User: The target is a tetratricopeptide repeat protein from Streptomyces.

Target sequence: AGDLGRAIPLLETTLTQREQILGDTHSNTLISRNNLAFAYQAAGDLERAIPLLETTLTQYEQILGDTHPDTLTSRNNLALAYQAAGDLERAIPLLETTLTQREQILGDTHPHTLTSRNNLVAARKTASAVQQPGTAISATAPDHKPPQTPPEQPV

Starting minibinder sequence: SKEVILSQFRILKDVVETGKLDLNSLAVVGIALFFILDFYQTDDEEVLALFREVLEMAAQKAAEQGVPKEDFIEYARSQATPQ

A model of the two together, with the target as the first chain:
Amino acid sequence: AGDLGRAIPLLETTLTQREQILGDTHSNTLISRNNLAFAYQAAGDLERAIPLLETTLTQYEQILGDTHPDTLTSRNNLALAYQAAGDLERAIPLLETTLTQREQILGDTHPHTLTSRNNLVAARKTASAVQQPGTAISATAPDHKPPQTPPEQPV
Amino acid sequence: SKEVILSQFRILKDVVETGKLDLNSLAVVGIALFFILDFYQTDDEEVLALFREVLEMAAQKAAEQGVPKEDFIEYARSQATPQ
């Protein structure tokens, strides 16, 4: 549970209502599921986060294709969840694929490409640190990290 | 109804006030605020005032952790609303 234990039910309820209105495969429903999985991961609930991310990635791949930016974001977030679970064998190949595709599609200096590079570096550090017990390992940044764009006024 | 939205935003306010939230958890609160507001499509001023208050509280805490308020707010907005 943790500090987010009261926030997550609000997201779950609103997602269910959105699914009823828009349907399971609508792009906005998929975005909402990705956000719920991010919330589960932030709360440390990988048991719920990982299956949701696996399903969401499959749906993005089927609906939008392997190279669509939202599919890449979903793949990156699944990789980070695997890393948080200690499954670096599944995490690192996903991070590598995501970085390569973002470099080709978005270019080397795009914020999402930079995030992917940092995530891969951090995952490799974690893999290296497994051979040196007691080394602190920093959390990696998901694609949800705030961008450096000028803000618009909120509604 | 207005009371349902206010109740949800008051829960999020308490989470921000009482929780020791890292940046990812603060982002979750920000996303939840925009997500709920987008779903209900209200222009009720009491709801909007509470929304802005809680969002500012979360953004201030993110700023204390090194993320400018404006960047935090735009991130949460962009993640919660459809493209």
């Amino acid at each position: 549970a943790g500090d987010l234990g009261r926030a997550i039910p609000l997201l779950e309820t609103t997602l269910t209502q959105r699914e009823q209105i828009l349907g399971d495969t609508h792009s906005n429903t998929l975005i909402s599921r990705n956000n719920l999985a991010f919330a589960y991961q932030a709360a440390g609930d990988l048991e719920r986060a990982i299956p949701l991310l696996e399903t969401t990635l499959t749906q993005y791949e089927q609906i939008l294709g392997d190279t669509h930016p939202d599919t890449l974001t979903s793949r990156n977030n699944l990789a980070l969840a695997y890393q948080a679970a200690g499954d670096l064998e599944r995490a690192i190949p996903l991070l590598e694929t995501t970085l390569t595709q973002r470099e080709q599609i978005l270019g080397d200096t795009h914020p999402h490409t930079l995030t992917s590079r940092n995530n891969l570096v951090a995952a490799r550090k974690t893999a290296s640190a497994v051979q040196q017990p007691g080394t602190a390992i920093s959390a990696t940044a998901p694609d949800h990290k705030p961008p450096q764009t000028p803000p618009e006024q909120p509604v | 109804s207005k009371e349902v939205i206010l109740s949800q935003f008051r829960i999020l306010k308490d989470v921000v006030e009482t929780g020791k939230l890292d940046l990812n958890s603060l982002a979750v609160v920000g996303i939840a605020l925009f997500f709920i507001l987008d779903f209900y499509q209200t222009d009720d001023e009491e709801v909007l005032a509470l929304f802005r208050e809680v969002l500012e509280m979360a953004a201030q805490k993110a700023a204390e952790q090194g993320v400018p308020k404006e960047d935090f707010i735009e991130y949460a907005r962009s993640q919660a609303t459809p493209q």

All structures and binding outcomes discussed here are computed, not measured.

What does Q8E do in the binder's first helix?

Expert: It is predicted to be neutral. Glu8 rests against the target's Leu10 as Gln8 does, probably because the two side chains share the same carbon stem. The starting design remains the template.

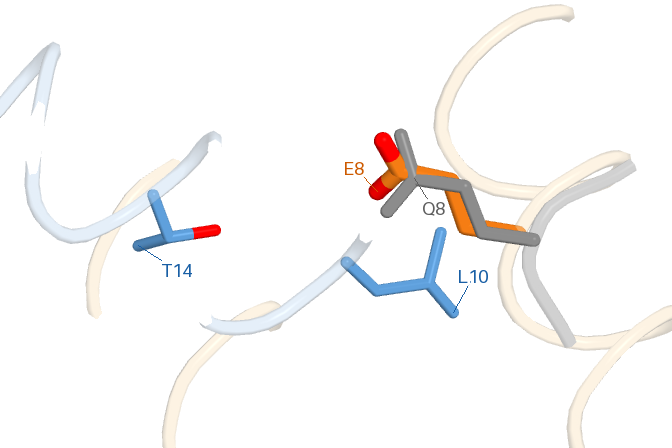
Q8E beside target Leu10 and Thr14, with the old side chain in gray, the new one in orange and target residues in blue. In every panel, a dashed line is a polar contact in that particular model; some don't hold up in repeat predictions, and the text doesn't count them.

User: What about F39V, in the second helix?

Expert: This mutation is expected to enhance affinity. Phe39 lies against the target's Thr14, Gln17 and Ile21, while the smaller Val39 meets Thr14 and Arg18. Nearby, binder Ile36 moves from target Leu10 to Thr14. A compact side chain may let this helix settle better in the present context. F39V joins the template.

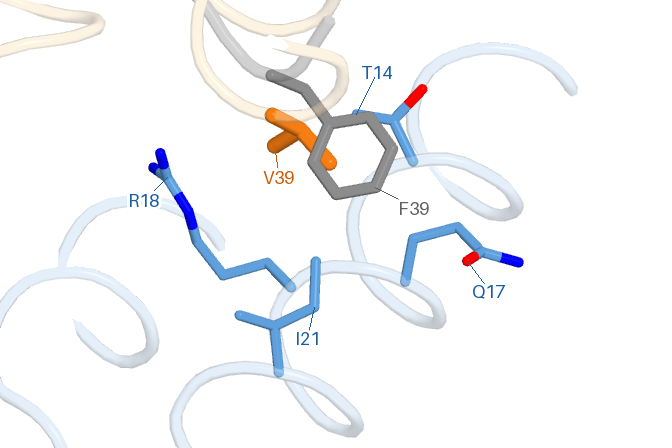
F39V with target Thr14, Gln17, Arg18 and Ile21.

User: And K20I, in the loop between those helices?

Expert: Predicted binding is much weaker, so the template keeps Lys20. Either residue hydrogen-bonds to target Asp3 through the backbone, though binder Asp14 loses its packing against target Arg6. The contacts hardly explain so large a drop. Lysine's positive charge may help near Asp3, or the branched isoleucine may strain the loop.

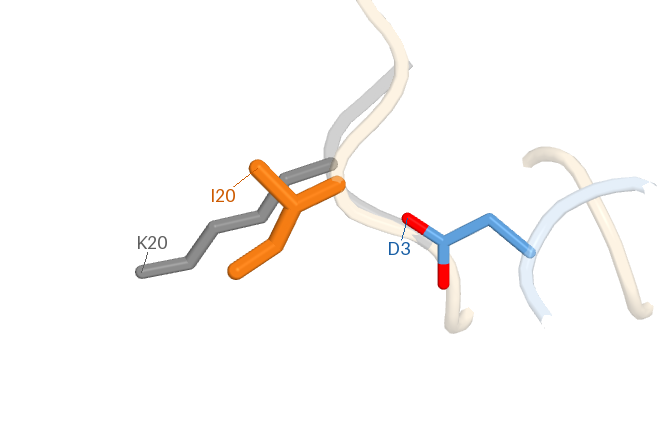
K20I with target Asp3.

User: The next step is F35E/Y75R. How does it fare?

Expert: The pair brings a predicted gain. Phe35, in the second helix, touches the target's Leu11, Thr14, Leu15, Arg18 and Ser32. Glu35 gives up the leucines but forms a salt bridge with Arg18 and hydrogen bonds to Thr14, Ser32 and Asn35. The binder also shifts, with Tyr40 hydrogen-bonding to target Gln17, Val39 reaching that same residue and Ile36 returning to Leu10.

Position 75, in the fourth helix, has no lasting contact as tyrosine or arginine. Glutamate's match to its polar surroundings is the likelier explanation, but neither mutation is tested alone. Both enter the template.

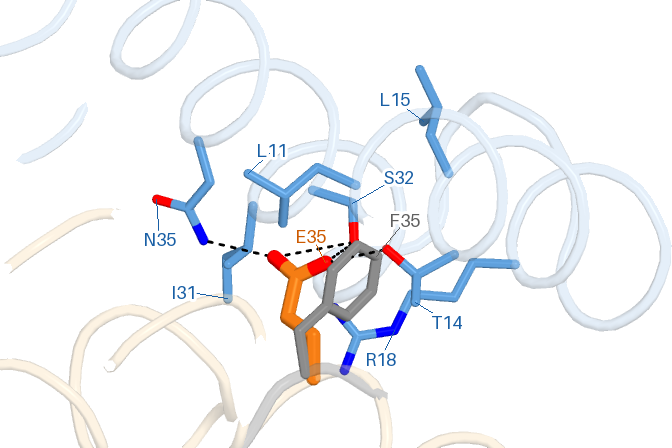
F35E with target Leu11, Thr14, Leu15, Arg18, Ser32 and Asn35.

User: What happens with V39F on this template?

Expert: The reversion is predicted to be neutral. Phe39 trades target Thr14 for Ile21 while keeping Gln17 and Arg18. The binder moves, and Glu35 loses its hold on Thr14 and its packing against Arg18. Valine's earlier advantage thus seems to depend on context, rather than on a lack of room for a ring. Val39 stays.

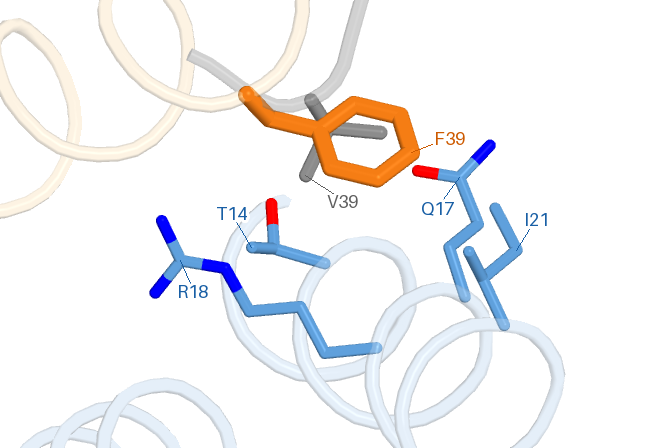
V39F with target Thr14, Gln17, Arg18 and Ile21.

User: How about I11T, in the first helix?

Expert: Little change in affinity is expected. Ile11 spans the target's Arg6 and Leu10, whereas the shorter, more polar Thr11 reaches only Arg6. Other binder residues also cover Leu10, which may make this contact dispensable. The template is unchanged.

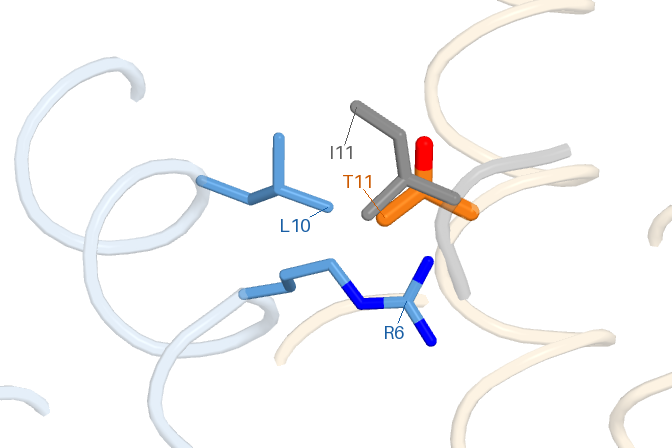
I11T with target Arg6 and Leu10.

User: What does V28W do in the second helix?

Expert: It causes a large predicted loss, and the variant cannot be placed reliably on the target. Val28 nestles among the target's Leu4, Phe38 and Ala39. That hydrophobic site probably suits a small side chain and cannot hold tryptophan's bulky rings. Val28 is retained.

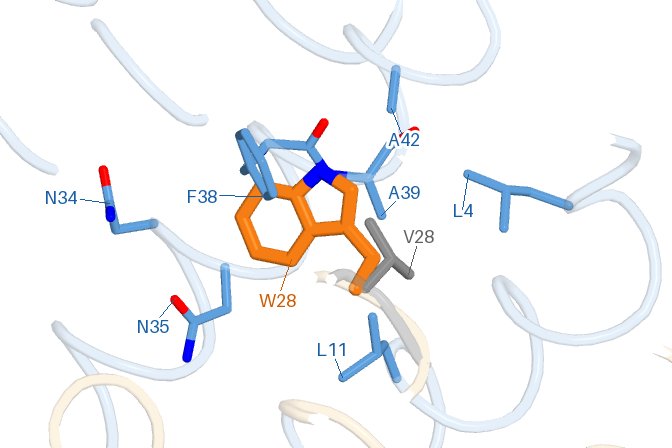
V28W laid onto the template's pose, with target Leu4, Leu11, Phe38 and Ala39.

User: And A32G, one turn further along?

Expert: Predicted binding is about the same. Ala32 sets its methyl group against target Leu11, which Gly32 only grazes. Binder Val28 now reaches Leu11, perhaps compensating, while Glu35's hydrogen bond and Val39's contact with target Thr14 disappear. With nothing gained overall, the template keeps Ala32.

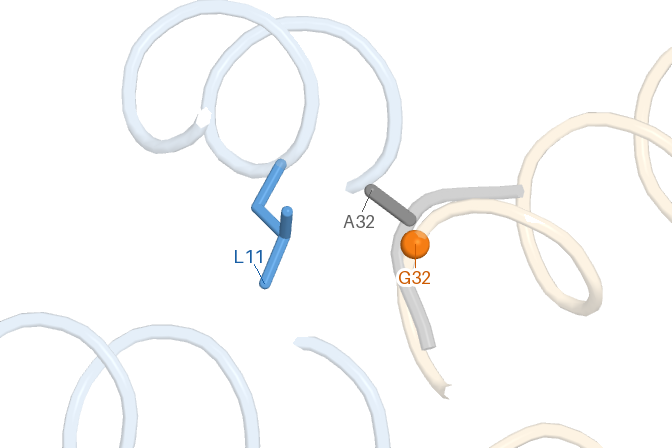
A32G with target Leu11.

User: What is the outcome of D22R/A80Y?

Expert: Together they are predicted to be neutral. Loop position 22 has no persistent target contact before or after. In the fourth helix, Ala80 makes a backbone hydrogen bond to target Arg18, while Tyr80 merely brushes the target's Asn35 and Thr73. The binder shifts, and its Pro82 leaves target Ile31, suggesting that this end can rearrange at little cost. Neither mutation is kept.

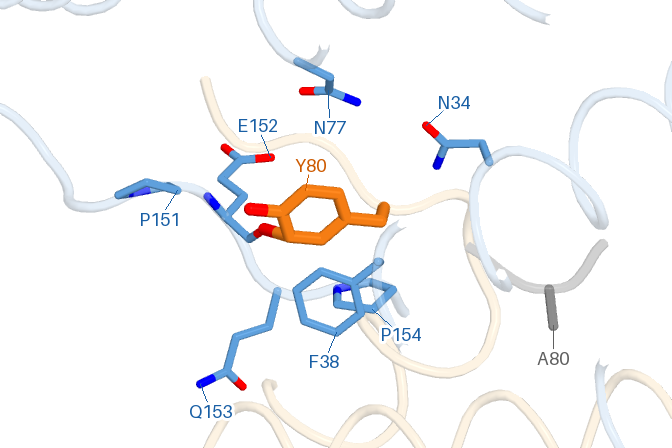
A80Y, with the old binder laid onto the new pose, near target Asn34, Phe38, Asn77 and Pro151 to Pro154.

User: What about S25A, early in the second helix?

Expert: The prediction shows no real gain or loss. Ala25 sits against target Leu4 just as Ser25 does, so the hydroxyl group appears unnecessary. The template stays as it is.

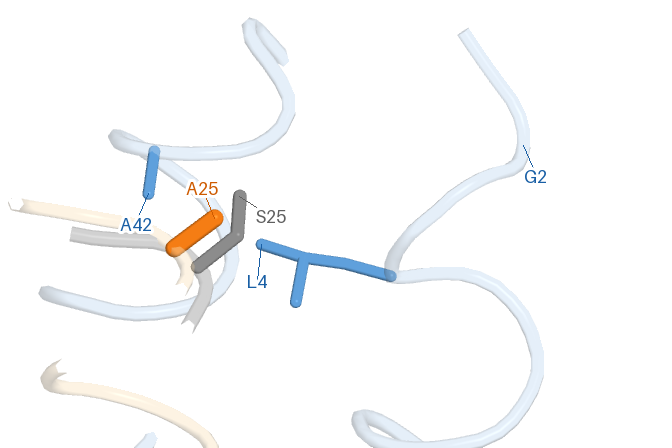
S25A with target Gly2, Leu4 and Ala42.

User: How does Q8N/L21I compare?

Expert: Affinity is expected to hold steady. The shorter Asn8 still reaches target Leu10. In the loop, Leu21 only skims target Asp3, and Ile21 has no stable contact. Binder Thr18 picks up Asp3, while Asp14 stops packing against target Arg6. These look like small exchanges at the edge of the interface, and neither mutation is adopted.

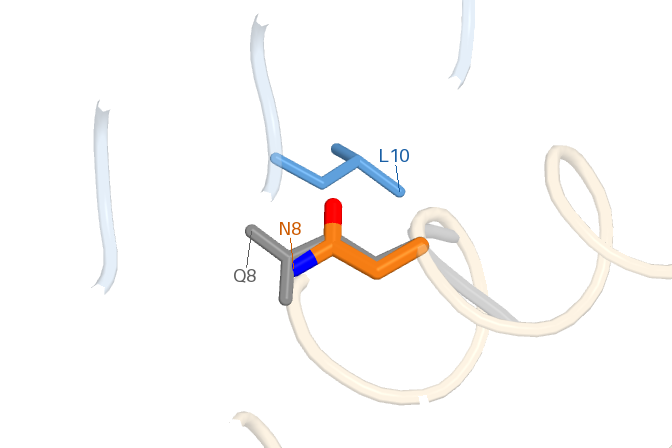
Q8N with target Leu10, the old binder laid onto the new pose.

User: And D14Y, in the first helix?

Expert: This one is predicted to be neutral. Asp14 forms a salt bridge with target Arg6 and lies against its side chain. Tyr14 keeps the packing but cannot pair charges. Either the ring makes up the difference or the salt bridge contributes little. Asp14 remains in the template.

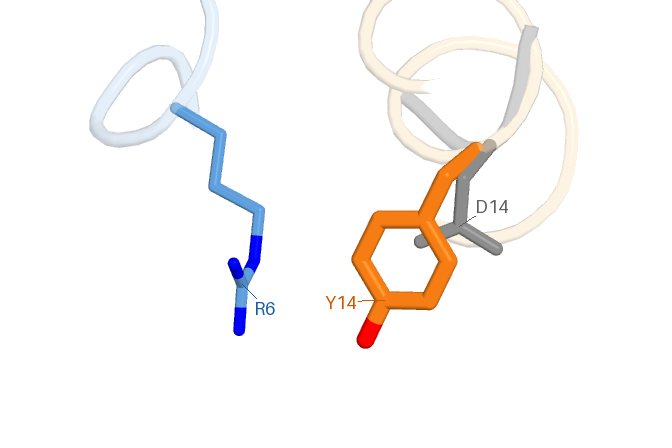
D14Y with target Arg6.

User: What does S25G do?

Expert: It leaves predicted binding essentially unchanged. Without a side chain, Gly25 makes only glancing contact with the target's Ala1 and Leu4. Binder Leu21 moves onto Leu4, and Val15 replaces Asp14 in packing against target Arg6, so neighbors may take up the slack. The template keeps Ser25.

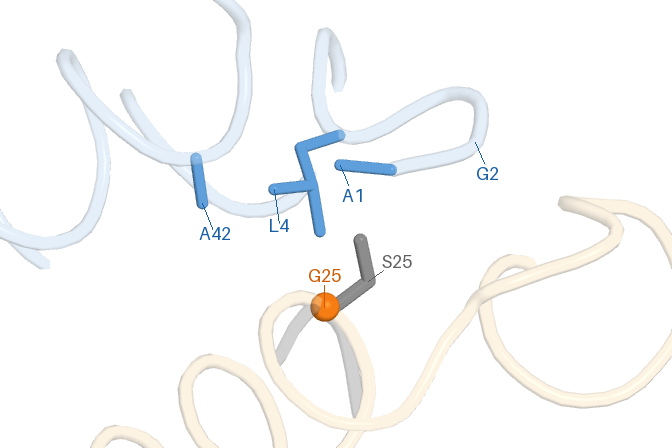
S25G with target Ala1, Gly2, Leu4 and Ala42.

User: What happens with A32G/E35R?

Expert: The combination is expected to reduce affinity sharply, and no dependable binding pose emerges. In the template, Ala32 touches target Leu11, and Glu35 pairs with target Arg18 while hydrogen-bonding to Thr14, Ser32 and Asn35. Since A32G alone is neutral, the evidence points to E35R, although the two could compound each other. Arginine would put a long, positively charged side chain beside the like-charged Arg18. The template is unchanged.

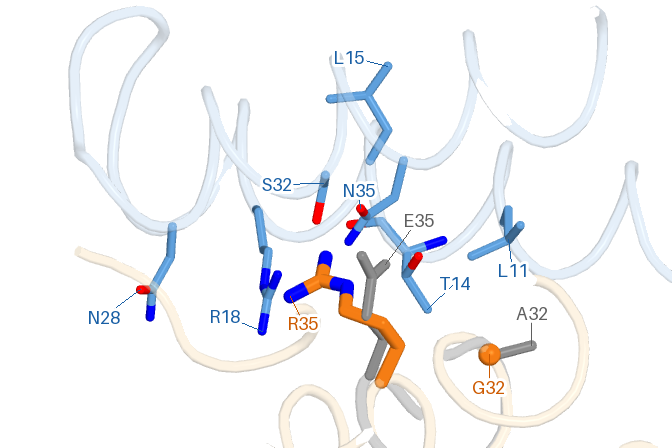
A32G/E35R laid onto the template's pose, with target Leu11, Thr14, Arg18, Ser32 and Asn35.

User: How does Q8L/Y40D fare?

Expert: The pair is predicted to be deleterious. Leu8 keeps the contact with target Leu10, but in the second helix Asp40 loses Tyr40's hydrogen bond to target Gln17. Binder Glu35 also loses its hydrogen bond to Thr14 and its packing against Arg18, and Val39 leaves Thr14. Position 8 tolerates other replacements, so the short, charged Asp40 is the likelier cause, though this step cannot separate them. Both are discarded.

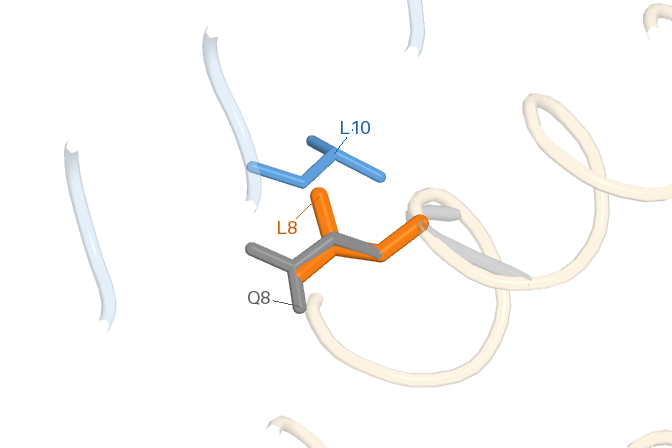
Q8L with target Leu10, the old binder laid onto the new pose.

User: And S25P?

Expert: Predicted binding is neither stronger nor weaker. Pro25 keeps the contact with target Leu4 and adds Ala42, while binder Gln79 reaches target Pro151. Proline is often tolerated near the start of a helix, which may apply here. The extra contacts bring no evident benefit, so Ser25 stays.

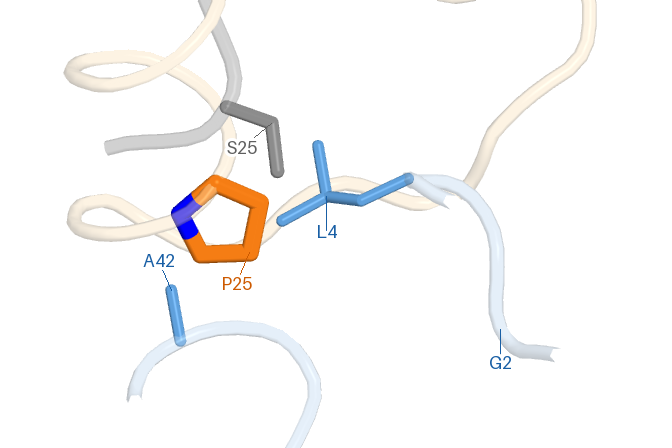
S25P with target Gly2, Leu4 and Ala42.

User: Which design is best overall?

Expert: It is the template carrying F35E/F39V/Y75R. Its predicted binding is much stronger than the starting design's, and its interface is modelled with confidence.

Final sequence: SKEVILSQFRILKDVVETGKLDLNSLAVVGIALFEILDVYQTDDEEVLALFREVLEMAAQKAAEQGVPKEDFIERARSQATPQ

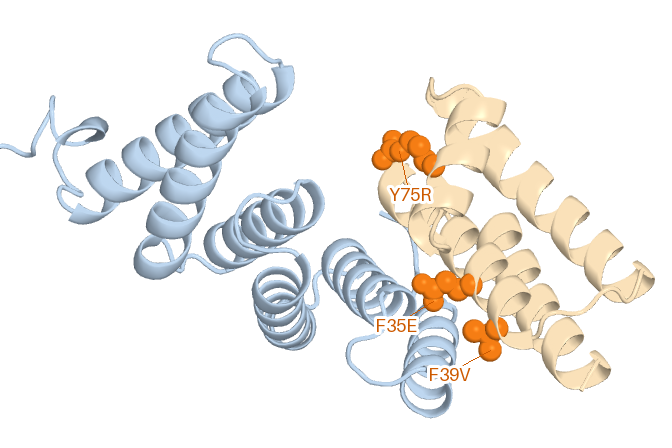
The whole final complex, with the target in pale blue, the binder in pale orange and the side chains that differ from the start as orange spheres.

User: What does this target want from a binder?

Expert: The predictions favor a second helix that is hydrophobic along one stretch and polar along the next. Binder Ala27, Val28, Ile31, Ala32 and Ile36 cover the target's Leu4, Leu10, Leu11, Phe38 and Ala39, and position 28 appears to need a compact hydrophobic side chain. Further along, acidic Glu35 and Asp38 pair with target Arg18, and Glu35 also hydrogen-bonds to the target's Thr14, Ser32 and Asn35. Binder Tyr40 reaches target Gln17. Valine suits position 39, though phenylalanine does about as well once F35E/Y75R is present.

The first helix covers target Arg6 and Leu10 more forgivingly, accepting the single changes tried at binder positions 8, 11 and 14. Position 25 takes serine, alanine, glycine or proline alike.

The predictions favor keeping the binder's Lys20 and avoiding isoleucine there, as well as bulk at position 28. They also argue against a positive charge at 35 and, less firmly, aspartate at 40, each seen only alongside another mutation.